Substitutions in a Nanobody Directed at Gamma-Glutamylcyclotransferase

The target is a gamma-glutamylcyclotransferase from Allomuricauda. Its site is a surface of strands and loops that offers nonpolar side chains, lysines and exposed backbone. All structures and binding effects described here are computed, and none is measured in a laboratory.

Target sequence: MPTVYVPMPKNCFPISLWPSGQNSKSSVNKFPNPLAYLFTYGTLQDLQVQQYVFGRILDGQPDFLLGFKKMENAVYGRYSLVIQTGKIEDKVEGKVYEVSEIDLKKADIYETSAYSRKIFPLESGLKAWVYVENSK

Starting nanobody sequence: QVKLQESGGGLVQPGGSLRLSCASSVPDFSDYFFGWYRQAPGKQRELVAGIYSDGRILYADSVKGRFTISRDDAKNTVFLQMNSLTTEDTAVYYCNALDELSSNAPTYWGQGTQVTVSS

Structure prediction before any mutation:
């Protein structure tokens, strides 16, 4: 199966994306079991990346991942990762999105085998999937 | 049907110690993150200690060095050893359980146990 790594530089996407039609009513785009949350602190927040990976624009809410620090430009000199510090006051700003299991499989492909996901508590009280580096 | 049951709270003098326990009937206990939260009157609930399934631990700065979280997977129990207590530690303490591998599992909370630090 082809392994696809999505280019992250902004100049690789068309500058005119129209998110309004993709941000339409949730009742049309919601399946009976979309109970998962995905927290992202990197390029999955970009609307062009979301359109490419998920085929639509997602509604995100700001949130914080507790007990982590963000290391910017740590992967390929461009992509961030998070490391666990064990201090609750260390927080990573990002966005949380409601996602389906199909969305998570697409995100798994986008993040490649360099990352895996686990569920962590967020500052808001939500629990969400977060991609962390496979350095263990 | 799943229950978290806290115990070990009580009244203690400043400088004293208490040991909280959280007995858990969650399925697949070893897959869970457990957290101890506390809520003082008029304040928001705050996470003070957490322990992941792989044994990694996190603490709030306010309790680090005084509190120790631990888990005994064979007994399905999580502990919070609280030493050098001060009046600022007075709160209801809640056990929280979160499945690290299943987004479909609910987050569980105990009923809370009162800790009062008073001279």
């Amino acid at each position: 199966m082809p392994t696809v790594y999505v280019p992250m530089p902004k100049n690789c996407f068309p500058i005119s994306l129209w998110p309004s039609g993709q941000n339409s009513k949730s009742s049309v785009n919601k399946f009976p079991n979309p109970l998962a949350y995905l927290f992202t602190y990197g390029t999955l927040q970009d609307l062009q990346v979301q359109q490419y990976v998920f085929g639509r624009i997602l509604d995100g809410q700001p949130d914080f991942l507790l007990g982590f620090k963000k290391m910017e430009n740590a992967v390929y000199g461009r992509y961030s990762l998070v490391i666990q510090t064990g201090k609750i006051e260390d927080k990573v700003e990002g966005k949380v999105y409601e996602v389906s299991e199909i969305d998570l499989k697409k995100a798994d492909i986008y993040e490649t085998s360099a990352y895996s996901r686990k569920i962590f508590p967020l500052e808001s009280g939500l629990k969400a999937w977060v991609y962390v580096e496979n350095s263990k | 049907q799943v229950k978290l049951q806290e115990s070990g709270g009580g009244l203690v003098q400043p400088g004293g110690s208490l040991r909280l326990s959280c007995a858990s009937s969650v399925p697949d206990f070893s897959d869970y993150f457990f957290g101890w939260y506390r809520q003082a009157p008029g304040k928001q609930r705050e996470l003070v200690a957490g322990i992941y399934s792989d044994g990694r631990i996190l603490y709030a700065d306010s309790v680090k060095g005084r509190f120790t979280i631990s888990r005994d997977d064979a007994k399905n129990t999580v502990f919070l050893q609280m030493n050098s207590l001060t009046t600022e530690d007075t709160a209801v303490y809640y056990c929280n359980a979160l499945d690290e591998l299943s987004s479909n599992a609910p987050t569980y909370w105990g009923q809370g146990t009162q800790v009062t630090v008073s001279s």

Residues are numbered sequentially along each chain, not by an antibody scheme. The nanobody meets the target mainly through two of its binding loops: CDR2 lies against target F120, Q84 and G86 to I88, while CDR3 reaches K118, I119, K127 and W129. Every substitution is in the nanobody, and each design is built from and compared with the reference, the best design so far, initially the starting sequence.

Design 1 makes S53->W in CDR2, where the serine grazes target K118. The substitution is predicted to destabilize the complex severely. No reliable binding pose emerges, possibly because the large indole ring cannot fit where a serine sits.

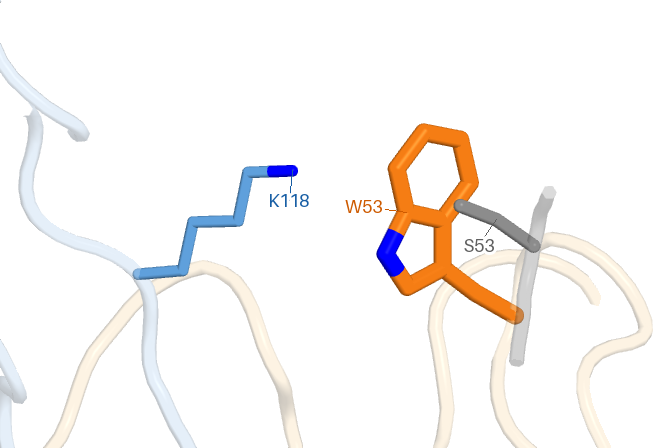
S53->W near target K118, with the old side chain gray, the new one orange and target residues blue. Each close-up shows one of several predicted models, with close polar atoms joined by dashes; only those that persist from model to model count as bonds in the text.

Design 2 tests P106->N in CDR3, replacing a proline in slight contact with target K127. It is predicted to bind more weakly. The asparagine also just brushes K127, but neighboring contacts shift. Nanobody E100 loses its salt bridge to K118 and A105 its backbone hydrogen bond to K127, while S103 and N104 gain hydrogen bonds to target E101 and K127, respectively. Proline restricts backbone rotation, so it may help shape this loop.

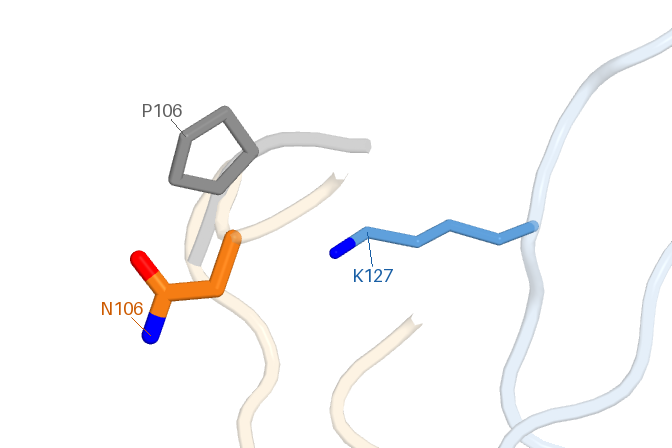
P106->N beside target K127.

Design 3 combines D54->W and A105->W. The aspartate lightly touches target K118, and the alanine's backbone hydrogen-bonds to K127. Together they are expected to reduce affinity sharply. The model finds no dependable pose, and either bulky ring, or both, could be responsible.

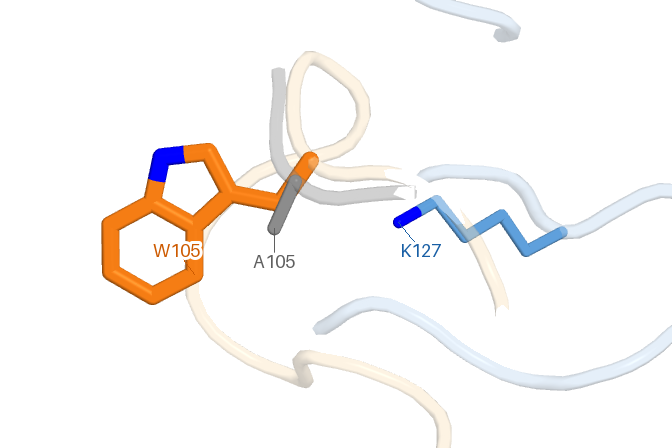
A105->W near target K127, with the variant overlaid on the reference pose.

Design 4 changes that alanine alone, with A105->S. The result is predicted to be neutral. Serine keeps the bond to target K127, as one might expect of a contact made through the main chain.

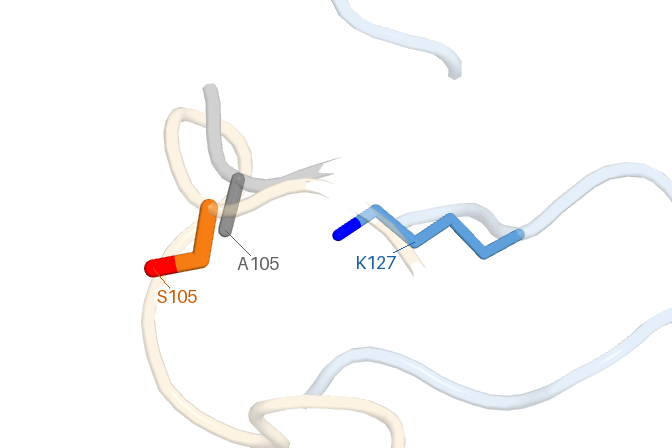
A105->S beside target K127.

Design 5 puts a longer side chain at the same position, A105->M. Predicted binding is essentially unchanged. The backbone bond to target K127 persists, although the E100 salt bridge and the packing of nanobody S103 on target A36 disappear. Side-chain identity seems to matter little among alanine, serine and methionine here.

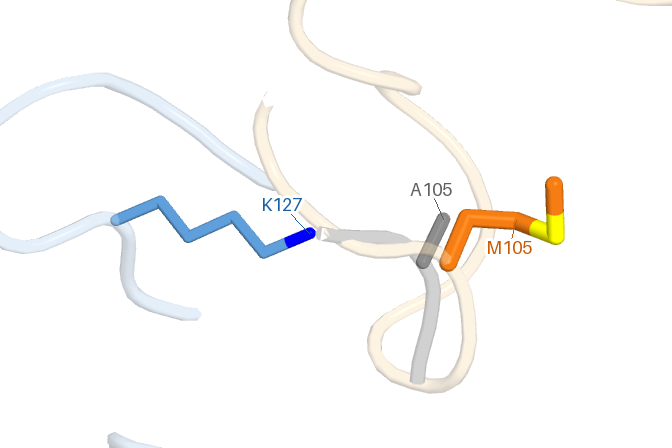
A105->M beside target K127.

Design 6 pairs D54->W, at the edge of target K118, with L58->Q, where leucine packs against target G86 and I88. The pair is predicted to be strongly deleterious, and no credible pose is obtained. Glutamine would bring a polar amide to a nonpolar contact, but its effect cannot be separated from the tryptophan's.

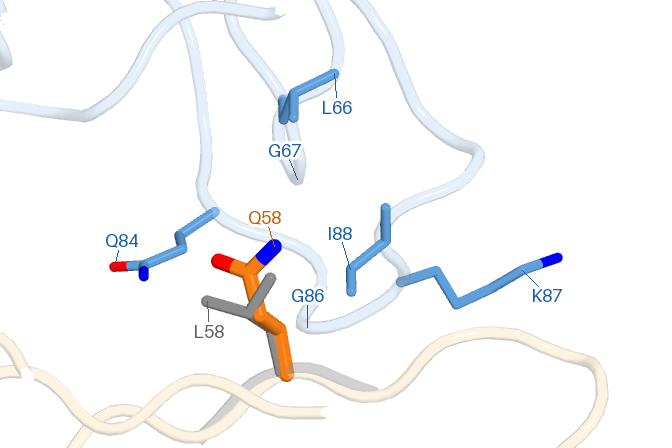
L58->Q near target L66, G86 and I88, with the variant overlaid on the reference pose.

Design 7 introduces Y52->K, removing a ring that rests on target F120. This is predicted to diminish binding greatly. The nanobody has no well-defined placement. Lysine probably cannot reproduce the aromatic packing, and its positive charge near target K118 may add a penalty.

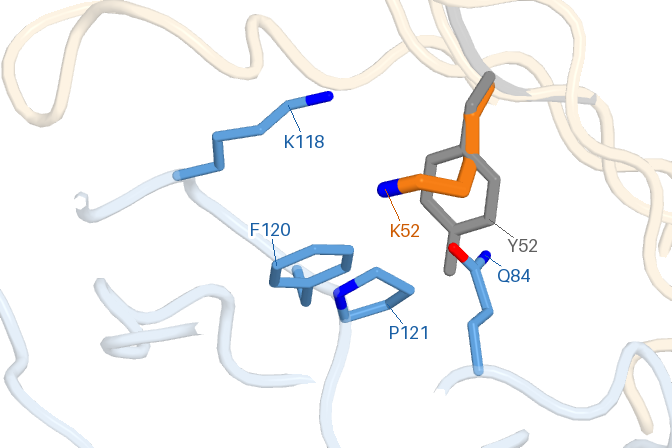
Y52->K near target K118 and F120, with the variant overlaid on the reference pose.

Design 8 makes the single substitution D54->F, again replacing the aspartate that skims target K118. It is predicted to bind much more weakly. The phenylalanine does pack on K118 and F120, but nanobody L98 loses contact with target P121, and the E100 salt bridge breaks. A large ring here may displace the rest of the interface or forfeit a useful negative charge near the lysine. Either explanation would also fit the designs containing D54->W.

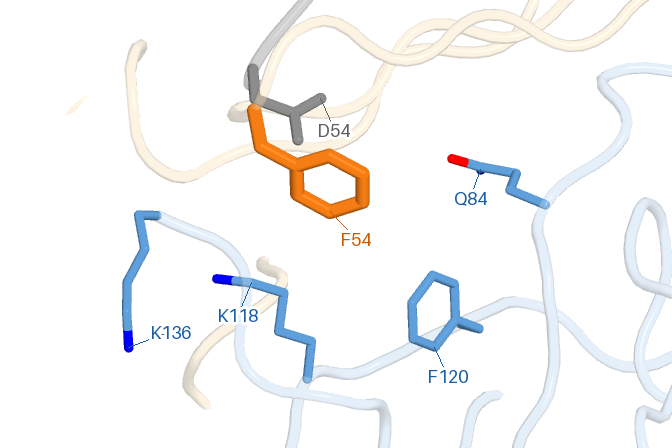
D54->F among target Q84, K118, F120 and K136.

Design 9 joins Y52->V with P106->Q, altering the residues that pack on target F120 and brush K127, respectively. The combination is predicted to destabilize the complex markedly. No trustworthy pose remains. Losing the ring and losing the proline could each contribute, in line with designs 7 and 2.

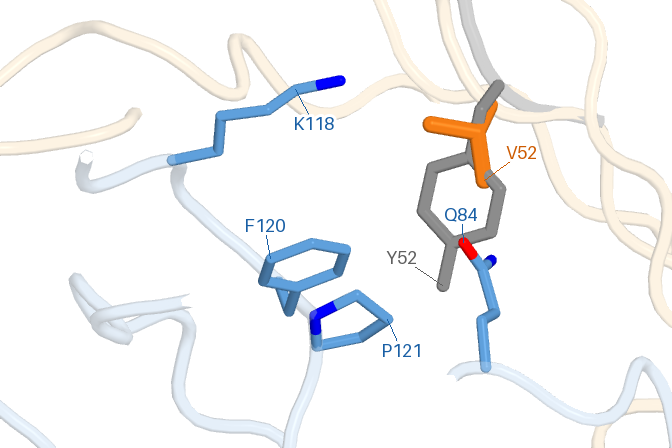
Y52->V near target F120 and P121, with the variant overlaid on the reference pose.

Design 10 applies L58->M to the leucine lying against target G86 and I88. The substitution is expected to enhance affinity, and this design becomes the reference. Methionine touches the same residues, so the contacts alone do not explain the gain, though its flexible, unbranched chain may fit the loop better. The E100 salt bridge is lost here too, which suggests that it is dispensable.

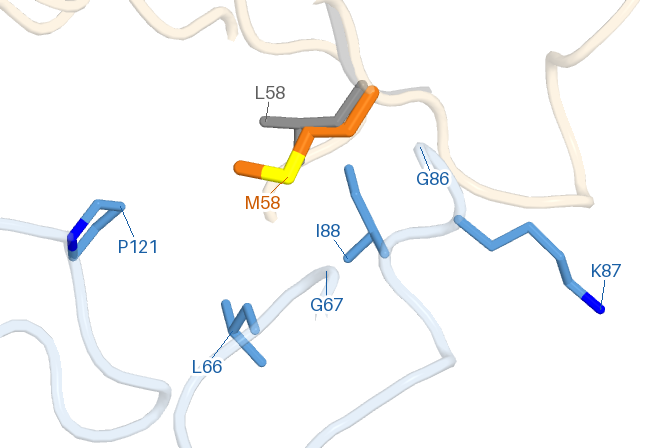
L58->M against target G86 and I88.

Design 11 carries N104->T, at an asparagine in marginal contact with target P34. The change is predicted to be neutral and is not retained. Threonine makes no persistent contact with the target, so this side chain probably contributes little.

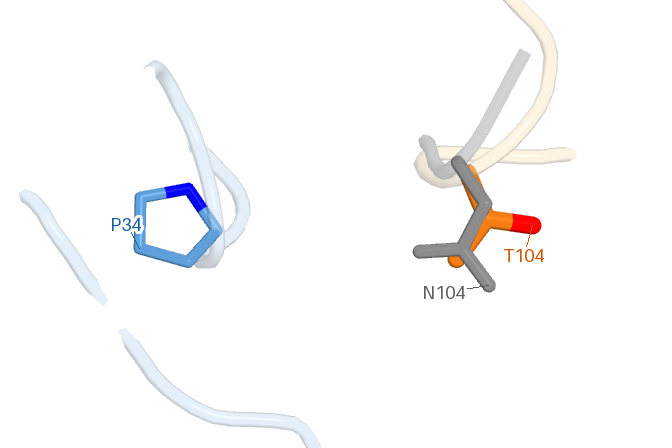
N104->T near target P34.

Design 12 combines R56->Y and I57->T. The arginine packs on and hydrogen-bonds to target Q84, while the isoleucine only grazes G86. Affinity is expected to stay about the same, and the reference stands. The tyrosine packs on Q84 and G86 and hydrogen-bonds to the backbone of Q84, T85 and G86, while the threonine remains peripheral. These contacts may simply compensate for those of the arginine.

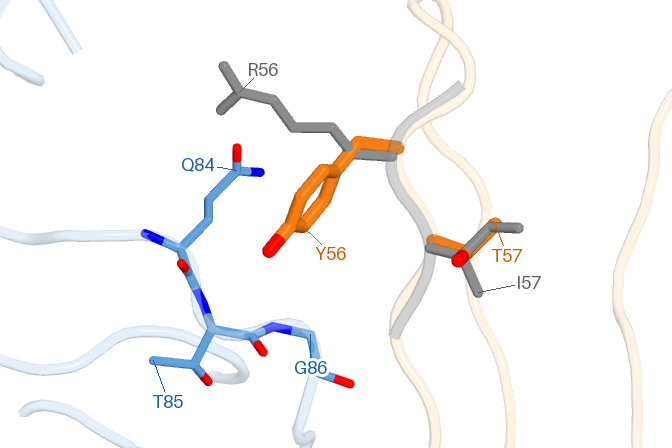
R56->Y and I57->T beside target Q84, T85 and G86.

Design 13 makes T107->I, where threonine lightly contacts target K127. This is predicted to boost binding, and the design becomes the reference, carrying M58 and I107. Isoleucine now packs against K127. A lysine has a long hydrocarbon stem beneath its charged tip, which plausibly suits a nonpolar partner.

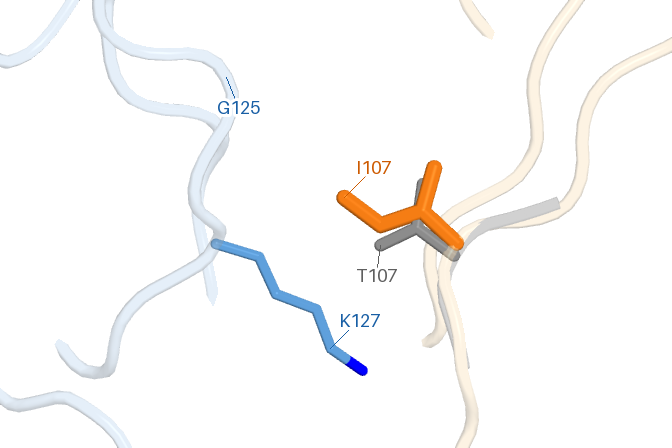
T107->I near target G125 and K127.

Design 14 tests S103->Y with I107->D. The serine packs on target A36 and W129, and the isoleucine on K127. The pair is predicted to be highly deleterious. The tyrosine keeps the serine's packing partners, adds I119 and K127, and forms hydrogen bonds involving target Y37 and K127. However, the aspartate scarcely reaches K127 despite their opposite charges, and nanobody S102 loses its backbone bond to that lysine. Lost packing at 107, crowding at 103 or both may be the cause.

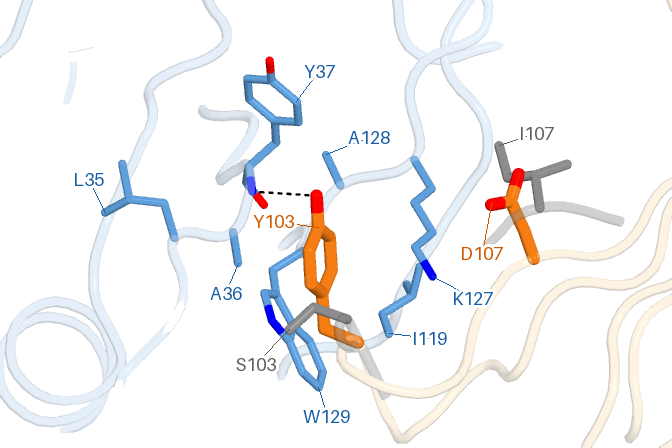
S103->Y and I107->D among target A36, Y37, I119, K127 and W129.

Design 15 combines F33->Y in CDR1, where the ring lies on target P121, with A105->S, whose backbone bonds to K127. It is predicted to bind more tightly, and both substitutions are kept. Each new residue preserves the old contact, leaving the gain unexplained. A105->S was neutral in an earlier background, but F33->Y is untested alone, so neither can be firmly credited.

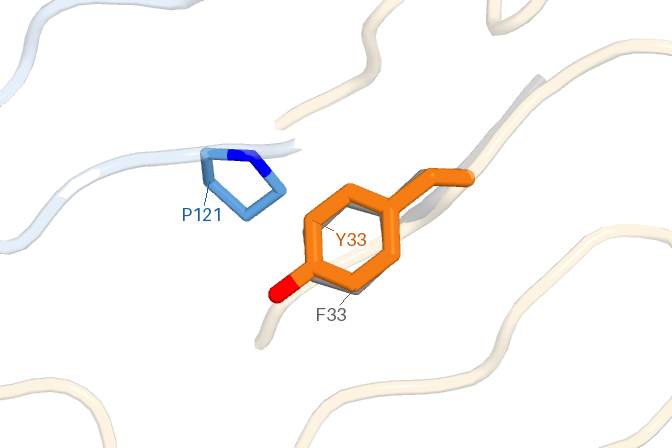
F33->Y against target P121.

Design 15 is the best overall. With F33->Y, L58->M, A105->S and T107->I, it is predicted to bind far more tightly than the starting nanobody, and its interface is modelled with confidence.

Final nanobody sequence: QVKLQESGGGLVQPGGSLRLSCASSVPDFSDYYFGWYRQAPGKQRELVAGIYSDGRIMYADSVKGRFTISRDDAKNTVFLQMNSLTTEDTAVYYCNALDELSSNSPIYWGQGTQVTVSS

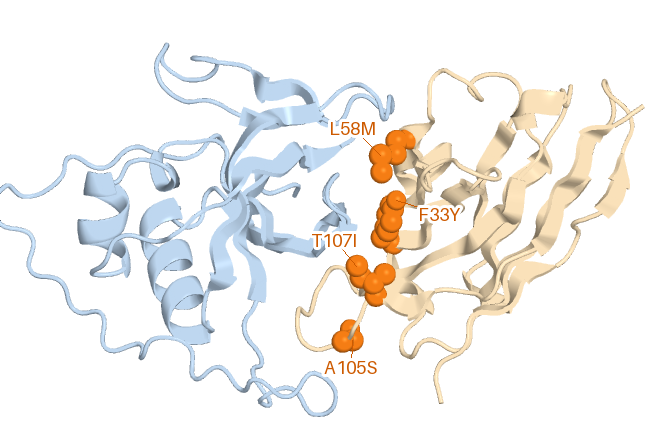
The whole final complex, with the target pale blue, the nanobody pale orange and side chains that differ from the start shown as orange spheres.

For this target, the predictions favor nonpolar packing supported by backbone hydrogen bonds. On the nanobody, they favor aromatic rings at 33 and 52 against target P121 and F120, methionine at 58 against G86 and I88, and isoleucine at 107 against K127. Nanobody L47, L98 and Y59 are never varied, but the leucines pack on target I88 and the I119, P121 and K127 patch, respectively, and Y59 pairs its backbone with the G86 to I88 loop. Backbone bonds from E100 to target I119, and from S102 and S105 to K127, further anchor CDR3. Positions 104 and 105 tolerate some variation, as do 56 and 57 when changed together.

The predictions argue against large rings at 53 or 54, lysine at 52, replacing P106, and combining tyrosine at 103 with aspartate at 107. They favor modest changes that refine existing packing over bulky additions, whose new contacts can come at the expense of others.